# Reading a Nanobody Interface on a LapB Rubredoxin Metal Binding Domain-Containing Protein

Target, the LapB rubredoxin metal binding domain-containing protein from Candidatus Tectomicrobia (possibly one domain of it): MADENLTSPSPLRCPTCGAADQTGDTCRRCRSDLRLLQRLEADRAAELRVLARALVAGQWPEALLAAQYIHTLRQDDMSFRILGVCQLLSGQIETASATYQQHRTEIPPLS

Starting binder, a nanobody: QVQLVESGGGLVQAGGSLRLSCAASGSIRNIISMGWYRQAPGKQRELVAAITFLGLLVYADSVKGRFTISRDNAKNTVYLQMNSLKPGDTAVYYCNLRLYRGRRPEDYWGQGTQVTVSS

Structure prediction before any mutation:
Amino acid sequence: MADENLTSPSPLRCPTCGAADQTGDTCRRCRSDLRLLQRLEADRAAELRVLARALVAGQWPEALLAAQYIHTLRQDDMSFRILGVCQLLSGQIETASATYQQHRTEIPPLS
Amino acid sequence: QVQLVESGGGLVQAGGSLRLSCAASGSIRNIISMGWYRQAPGKQRELVAAITFLGLLVYADSVKGRFTISRDNAKNTVYLQMNSLKPGDTAVYYCNLRLYRGRRPEDYWGQGTQVTVSS
Repeated sequence: MADENLTSPSPLRCPTCGAADQTGDTCRRCRSDLRLLQRLEADRAAELRVLARALVAGQWPEALLAAQYIHTLRQDDMSFRILGVCQLLSGQIETASATYQQHRTEIPPLS
Repeated sequence: QVQLVESGGGLVQAGGSLRLSCAASGSIRNIISMGWYRQAPGKQRELVAAITFLGLLVYADSVKGRFTISRDNAKNTVYLQMNSLKPGDTAVYYCNLRLYRGRRPEDYWGQGTQVTVSS
């Protein structure tokens, strides 16, 4: 099943000790409480579903609001791409150009 | 400049399966979404399934768990695997391609393919 993983919570990295691949309420290495992080990632995944429905429905203002919220919850390659596209769809061409330039600066390409 | 070629429709008994294909050709750039809509006689066209440019999937509630949309990006082709078909799935199925061209999105539609599910 392609693409279910885009709306599933990503594997977490513990913000305290850096241990990767966390799936529980507590970090397996340092025992830090991960529940807030898990809530934020679940909210982000839910908002990706809102975004997808808005894009398919042609509801550009709603798509842009969802993209902004996703970007606020955690900035990554996907959130920059989504934000830029939704800005373009909403007619914000110069804003989208700025988003593209910030993306290249903050998330450099891997070779 | 954009052409959509649909295939795979037909007559099938309830509980059966069909696979629809839609191949897009021409000036295909900046895809926003690609997917399938359907329209039964006397009803409005409704979304069945779509896939966005990031691979995010949208399904109508009535088809979740029975239908699967997928895409071959190299061929600009979208597929709809339809399992456990019911008479209520009888409709003309339309392929849709939404592109961003300059300052506005543009929708392209296939000619439609008939799916008929008999009891």

Residues are counted straight along each chain as shown, not by an antibody numbering scheme. Nothing here has been made or tested in a laboratory: the structures are modelled, and every effect on binding is a prediction.

## The site

The nanobody sits on a largely helical, greasy patch of the target. Leu48, Leu51, Ala52, Leu55, Val56, Trp60, Met78, Ile82, Val85, Leu88 and Leu89 of the target supply most of it. Charge lies around it: the target's Arg49, Arg53 and Arg81 on the helices, and its Asp3 and Glu4 in the loop at the start of the chain.

In the starting binder, the second binding loop (CDR2) lays Thr52, Phe53, Leu54, Leu56 and Val58 against the helices. The third loop (CDR3) adds Arg98, Tyr100, Arg103 and Pro105, while Ile32 reaches over from the first (CDR1). Each variant below changes one residue of the current best design, called the template.

## Phenylalanine in place of Thr52

Problem: Thr52, in CDR2, is a small side chain resting against the target's Ala52 and Leu55. Phenylalanine is far bigger and fully greasy, like much of the site. Does the larger surface help?

Solution: The swap is predicted to be severely damaging, and the starting design stays as the template. The modelling no longer places this variant on the target with any confidence, so there are no new contacts to read. A likely reason is size: the space beside the target's Ala52 may not admit a large ring.

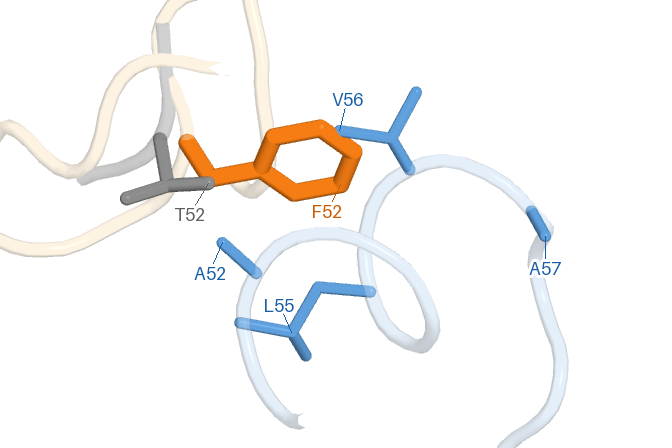
Close-up of phenylalanine in place of Thr52, laid onto the earlier design's pose, with the old side chain gray, the new one orange and the target's Ala52, Leu55, Val56 and Ala57 blue. Throughout, dashed lines are the polar contacts of just the one model drawn; the discussion ignores those that don't recur across predictions.

## Lysine in place of Arg98

Problem: Arg98, in CDR3, hydrogen-bonds to the backbone of the target's Leu55 and Val56 and lies against the target's Trp60. Lysine keeps the positive charge but has a slimmer end. What happens to binding?

Solution: This swap is predicted to improve binding, so Lys98 joins the template. Lys98 touches the target's Val56 and Trp60 without the old hydrogen bonds, and Tyr100 also loses its hydrogen bond to the backbone of the target's Leu88. In exchange, the binder's Ile32 gains contact with the target's Leu55 and Trp60, and Arg103 with its Leu88. The extra greasy contact may outweigh the lost polar ones, though the contacts alone don't prove it.

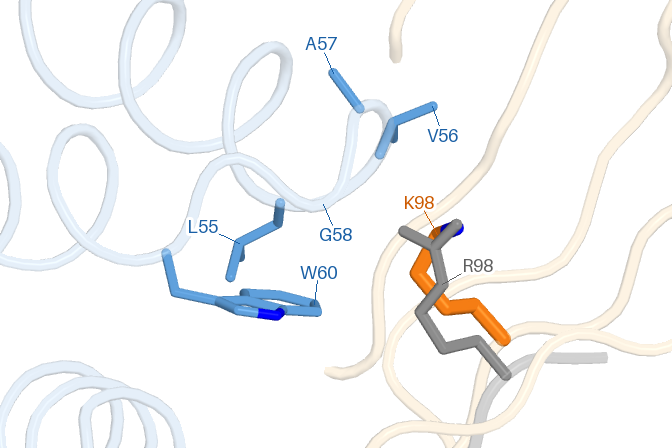
Close-up of lysine in place of Arg98, with the target's Leu55, Val56, Ala57, Gly58 and Trp60.

## Phenylalanine in place of Leu54

Problem: Leu54, in CDR2, touches the target's Met78 and Ile82. Phenylalanine is also greasy, but larger and aromatic. Is there room for it here?

Solution: There is a further predicted gain, and Phe54 is carried forward beside Lys98. The new ring keeps both old contacts and adds the target's Leu48, Leu51, Ala52 and Leu55. Nearby, the binder's Leu56 picks up the target's Arg49, while Val58 lets go of its Val56. The likely reason is that a larger greasy side chain covers more of a greasy surface.

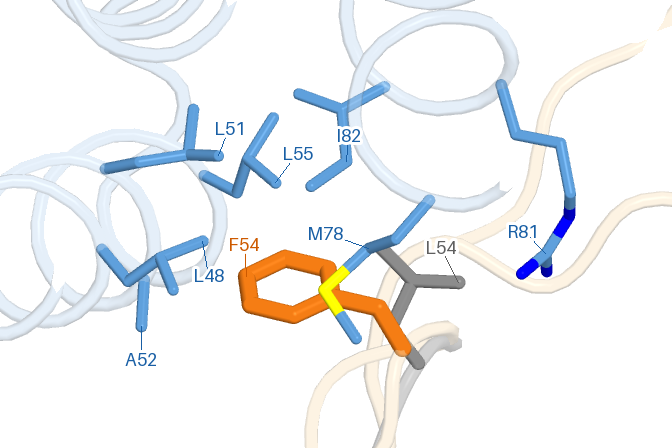
Close-up of phenylalanine in place of Leu54, with the target's Leu48, Leu51, Ala52, Leu55, Met78, Arg81 and Ile82.

## Valine in place of Ser33

Problem: Ser33, in CDR1, is small and polar and only grazes the target's Val56. Does a greasy valine do more at this spot?

Solution: The swap is predicted to be neutral, and the template stands. Val33 does settle against the target's Leu55 and Val56. Elsewhere, however, Ile32 and Lys98 lose the target's Trp60, and Phe54 loses its Leu55. The local gain is probably offset by these losses.

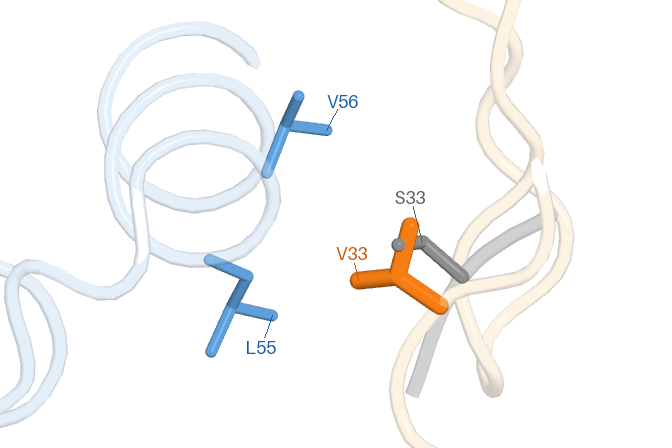
Close-up of valine in place of Ser33, with the target's Leu55 and Val56.

## Phenylalanine in place of Leu57

Problem: Leu57, in CDR2, makes only glancing contact with the target's Asp3 and Glu4. Can a larger aromatic ring find a firmer hold?

Solution: It makes no clear predicted difference, so Leu57 remains. Phe57 has no lasting contact with the target. Greasy side chains have little to offer two acidic residues, which may be why extra size brings nothing.

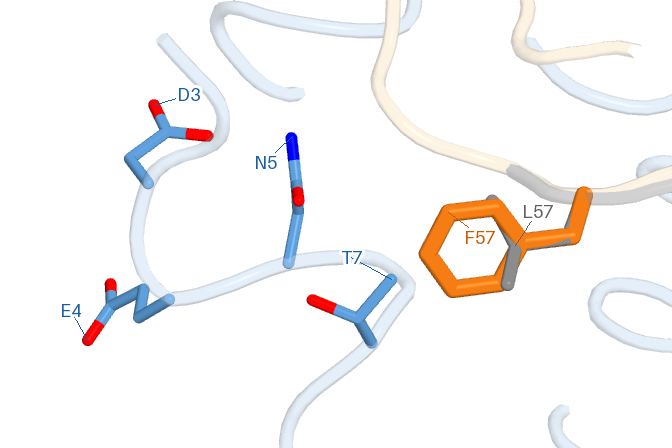
Close-up of phenylalanine in place of Leu57, with the target's Asp3, Glu4, Asn5 and Thr7.

## Arginine in place of Ile51

Problem: Ile51, in CDR2, has no lasting contact with the target, yet the target's acidic Asp3 and Glu4 are nearby. Would a positive charge pay off?

Solution: Binding is predicted to hold level, and the template is unchanged. Arg51 does form a salt bridge with the target's Asp3. Meanwhile Lys98 gains a hydrogen bond to the backbone of the target's Val56 but leaves its Trp60. A surface salt bridge often adds little, because both charges must give up water to form it; that may apply here.

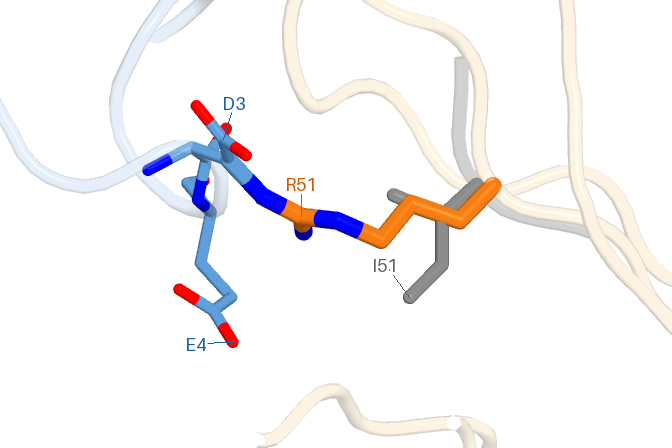
Close-up of arginine in place of Ile51, with the target's Asp3 and Glu4.

## Tyrosine in place of Pro105

Problem: Pro105, near the end of CDR3, rests on the target's Trp60 and Leu89. Tyrosine brings an aromatic ring to an aromatic neighbor. Is that a good trade?

Solution: The swap is predicted to impair binding, and Pro105 stays. Tyr105 still meets the target's Trp60 but not its Leu89, and Lys98 trades its own Trp60 contact for a hydrogen bond to the backbone of the target's Val56. Proline also stiffens a loop, and losing that stiffness may contribute.

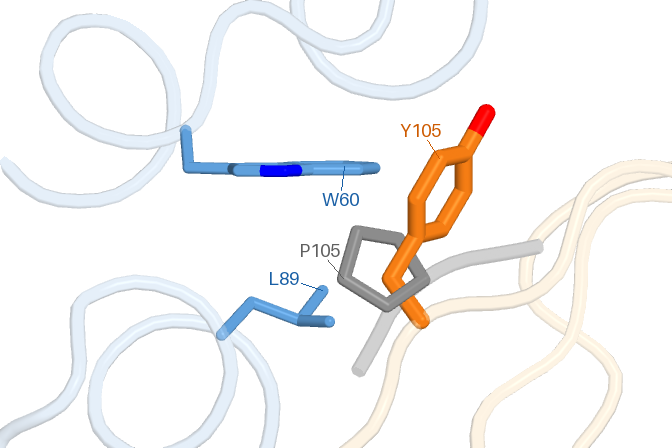
Close-up of tyrosine in place of Pro105, with the target's Trp60 and Leu89.

## Leucine in place of Arg103

Problem: Arg103, in CDR3, lies against the target's Leu88 and Ile93. Both neighbors are greasy, so does a greasy leucine suit them better than a charged arginine?

Solution: The change is predicted to be tolerated without clear benefit, and the template is kept. Leu103 holds the target's Leu88 but not its Ile93. Tyr100 also loses Leu88, and Pro105 loses Leu89. Matching the greasy neighbors seems to gain no extra cover.

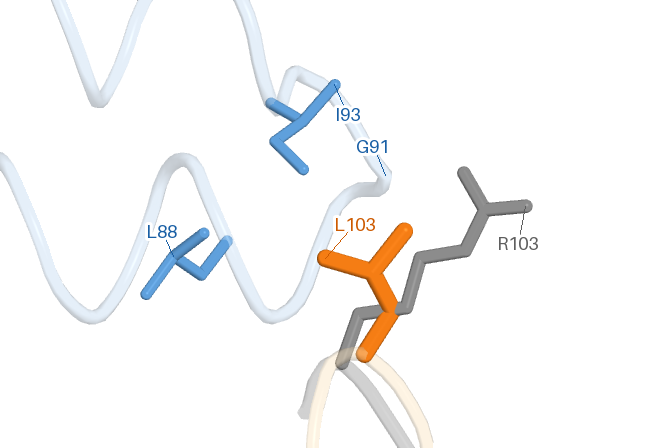
Close-up of leucine in place of Arg103, with the target's Leu88, Gly91 and Ile93.

## Tryptophan in place of Thr52

Problem: In the current template, Thr52 touches only the target's Ala52. Tryptophan is the largest side chain of all. Can the loop accommodate it now that Phe54 is its neighbor?

Solution: A large predicted loss follows, and Thr52 stays. Once more the modelling gives no trustworthy placement on the target, so no contacts can be compared. Excess bulk is again the likely cause, as it fits both aromatic variants tried here.

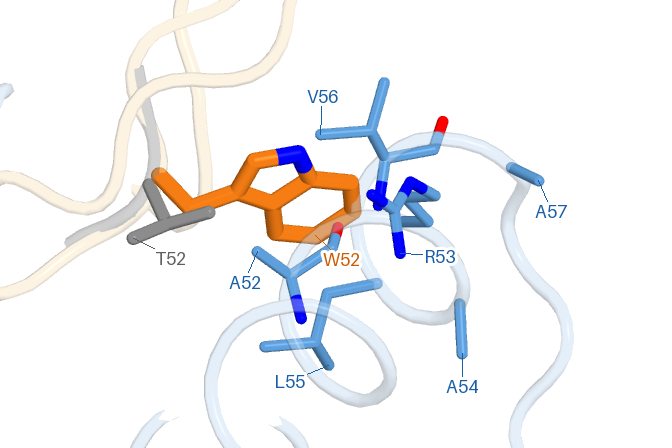
Close-up of tryptophan in place of Thr52, laid onto the earlier design's pose, with the target's Ala52, Arg53, Ala54, Leu55, Val56 and Ala57.

## Histidine in place of Leu56

Problem: Leu56, in CDR2, touches the target's Leu48, Arg49 and Ala52. How much does binding depend on this greasy side chain when a more polar histidine replaces it?

Solution: Very little, it seems: the swap is predicted to leave binding about where it was, and the template continues. His56 keeps only the target's Leu48. The contacts at this position may simply contribute modestly.

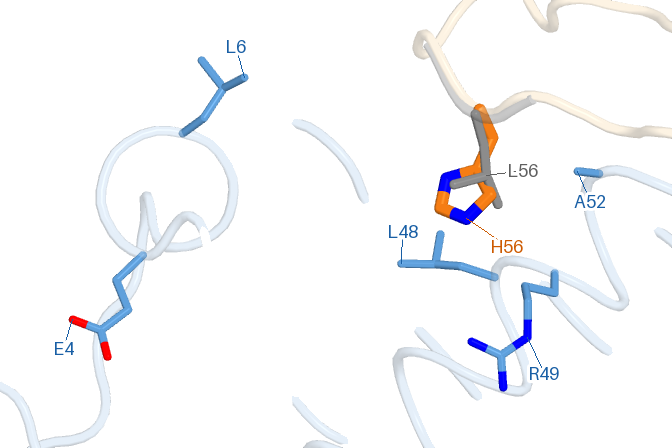
Close-up of histidine in place of Leu56, with the target's Glu4, Leu6, Leu48, Arg49 and Ala52.

## Glycine in place of Arg103

Problem: Arg103 again, touching the target's Leu88 and Ile93. Glycine removes the side chain altogether. What is it worth?

Solution: No clear change is predicted, and Arg103 is retained. Gly103 has no lasting contact with the target. Lys98 drops the target's Val56 and Trp60 side chains for a hydrogen bond to Val56's backbone, and Tyr100 loses its Val85. So many lost contacts without a predicted penalty suggest that contact lists are only a rough guide.

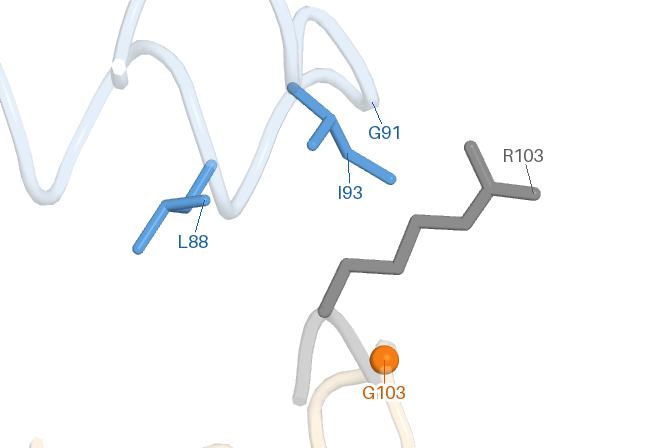
Close-up of glycine in place of Arg103, with the target's Leu88, Gly91 and Ile93.

## Tryptophan in place of Tyr100

Problem: Tyr100, in CDR3, lies on the target's Val85, Leu88 and Leu89. Does a larger aromatic ring cover this greasy stretch better?

Solution: The swap is predicted to be disadvantageous, and Tyr100 stays. Trp100 keeps the target's Leu88 and Leu89 but misses its Val85, and Arg103 loses both of its contacts. Since the glycine variant at 103 shows similar losses without a penalty, these don't explain the result; the added bulk may fit poorly.

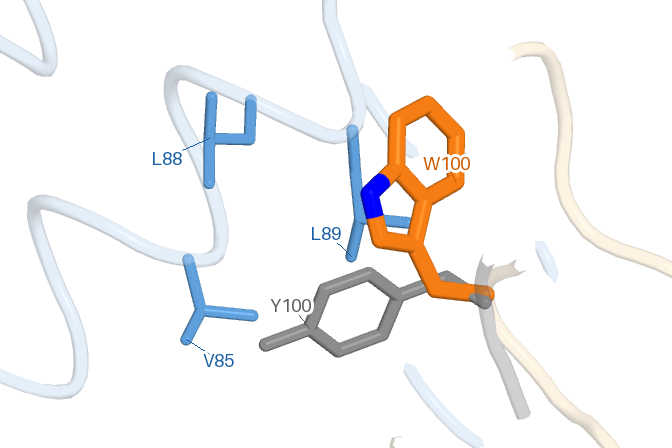
Close-up of tryptophan in place of Tyr100, with the target's Val85, Leu88 and Leu89.

## Tyrosine in place of Arg103

Problem: Arg103 touches the target's Leu88 and Ile93. Tyrosine exchanges its charge for an aromatic ring. Does that matter?

Solution: The exchange is predicted to be tolerated, with no improvement to carry forward. Tyr103 keeps both target contacts, while Lys98 swaps the target's Trp60 for a hydrogen bond to the backbone of its Val56. With local contacts preserved, a level result is unsurprising.

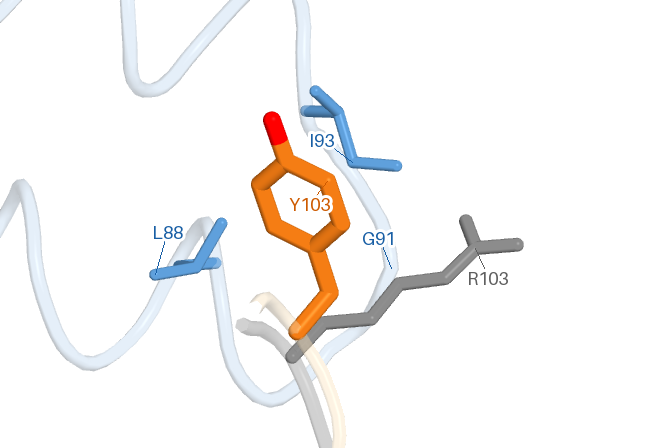
Close-up of tyrosine in place of Arg103, with the target's Leu88, Gly91 and Ile93.

## Glycine in place of Ala50

Problem: Ala50, in CDR2, touches the target's Val56 with its single methyl group. What does removing that group do?

Solution: Predicted binding is essentially unchanged, and Ala50 remains. Gly50 only grazes the target's Val56, but Ser33 now meets that residue and Thr52 reaches the target's Leu55. Phe54 exchanges the target's Leu48 for its Leu6, while Lys98 loses Val56 and Tyr100 loses Val85. Such small rearrangements may balance out.

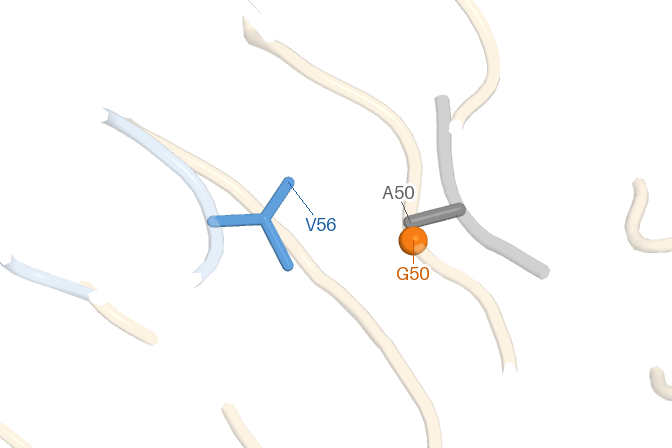
Close-up of glycine in place of Ala50, with the target's Val56.

## Asparagine in place of Pro105

Problem: Pro105 touches the target's Trp60 and Leu89. Asparagine is polar and much smaller than tyrosine. Does it fare well in this spot?

Solution: There is a predicted loss, so Pro105 is kept. Asn105 touches the target's Trp60 but not its Leu89. Lys98 also leaves Trp60, gaining a hydrogen bond to the backbone of the target's Val56; Tyr100 loses Val85 and Arg103 loses Leu88. Proline's stiffness, absent from both replacements, is a plausible common reason.

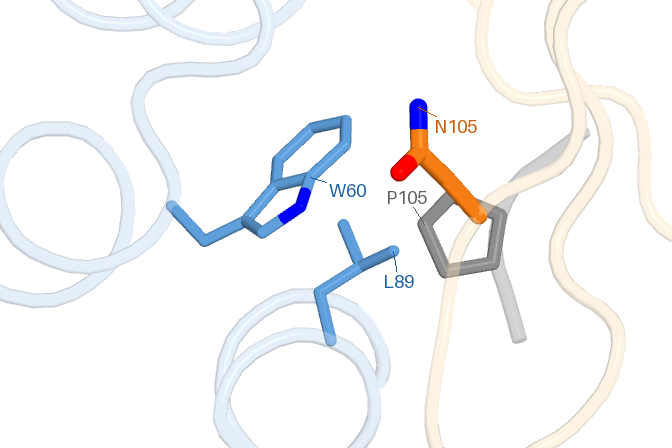
Close-up of asparagine in place of Pro105, with the target's Trp60 and Leu89.

## Asparagine in place of Leu57

Problem: Leu57 grazes the target's acidic Asp3 and Glu4. Does a polar, uncharged side chain suit them better?

Solution: Binding is predicted to stay level, and the template is unchanged. Asn57 finds no lasting contact with the target, so polarity alone seems to offer little here.

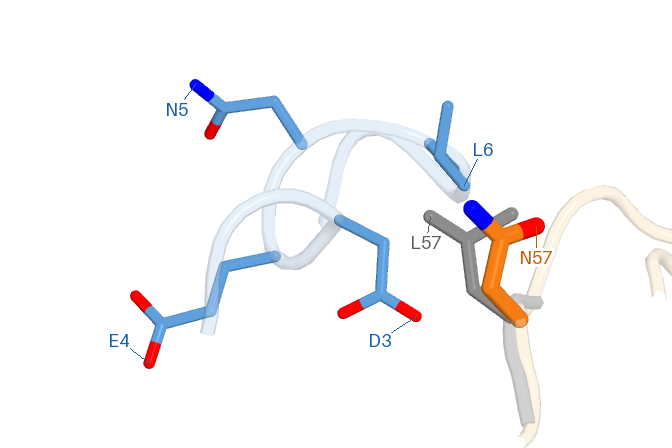
Close-up of asparagine in place of Leu57, with the target's Asp3, Glu4, Asn5 and Leu6.

## Isoleucine in place of Leu57

Problem: Isoleucine is as greasy as Leu57 and the same size, but branched differently. Does shape matter beside the target's Asp3 and Glu4?

Solution: Not noticeably; the swap is predicted to be neutral, and Leu57 stays. Ile57 brushes the target's Met1 and Ala2 instead, one weak touch replacing another.

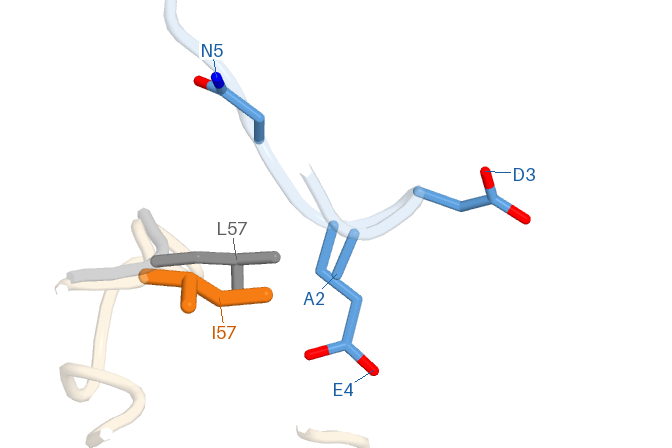
Close-up of isoleucine in place of Leu57, with the target's Ala2, Asp3, Glu4 and Asn5.

## Valine in place of Ile51

Problem: Ile51 has no lasting contact with the target. Does trimming it to the slightly smaller valine change anything?

Solution: No clear effect is predicted, and Ile51 remains. Val51 doesn't make lasting contact either, which fits the level result.

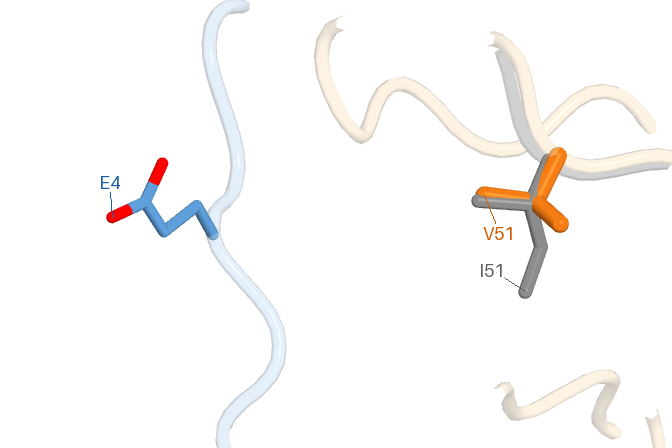
Close-up of valine in place of Ile51, with the target's Glu4.

## The final design

The best design overall is the template with Lys98 and Phe54, and its predicted improvement over the starting binder is large.

Final binder: QVQLVESGGGLVQAGGSLRLSCAASGSIRNIISMGWYRQAPGKQRELVAAITFFGLLVYADSVKGRFTISRDNAKNTVYLQMNSLKPGDTAVYYCNLKLYRGRRPEDYWGQGTQVTVSS

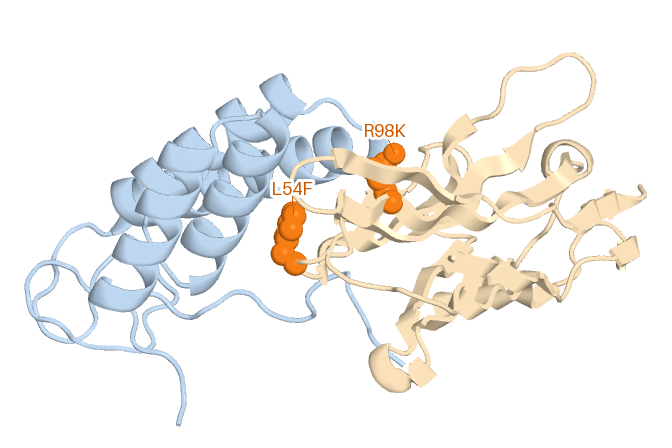
The whole final complex, with the target pale blue, the binder pale orange and the side chains that differ from the start shown as orange spheres.

## What this target wants from a binder

The predictions favor a greasy CDR2 surface centered on position 54, where phenylalanine spreads over the target's Leu48, Leu51, Ala52, Leu55, Met78 and Ile82. Just beside it, position 52 calls for something small: both large aromatic rings are predicted to be severely damaging. Aromatic bulk is therefore useful only where the surface has room.

In CDR3, the predictions favor lysine over arginine at 98, tyrosine over tryptophan at 100, and proline over tyrosine or asparagine at 105. The reasons are less certain than the preferences, since lost contacts accompany level results as well as poor ones. Lys98's hydrogen bond to the target's Val56 backbone is one example: it appears in several variants, none predicted to be better.

Position 103 tolerates leucine, glycine and tyrosine, so its contacts look dispensable. Single swaps at 33, 50 and 56 are also predicted to be neutral, as are those at 51 and 57 near the target's acidic loop, even when one forms a salt bridge. The things to avoid are bulk at 52, a larger ring at 100 and the loss of proline at 105.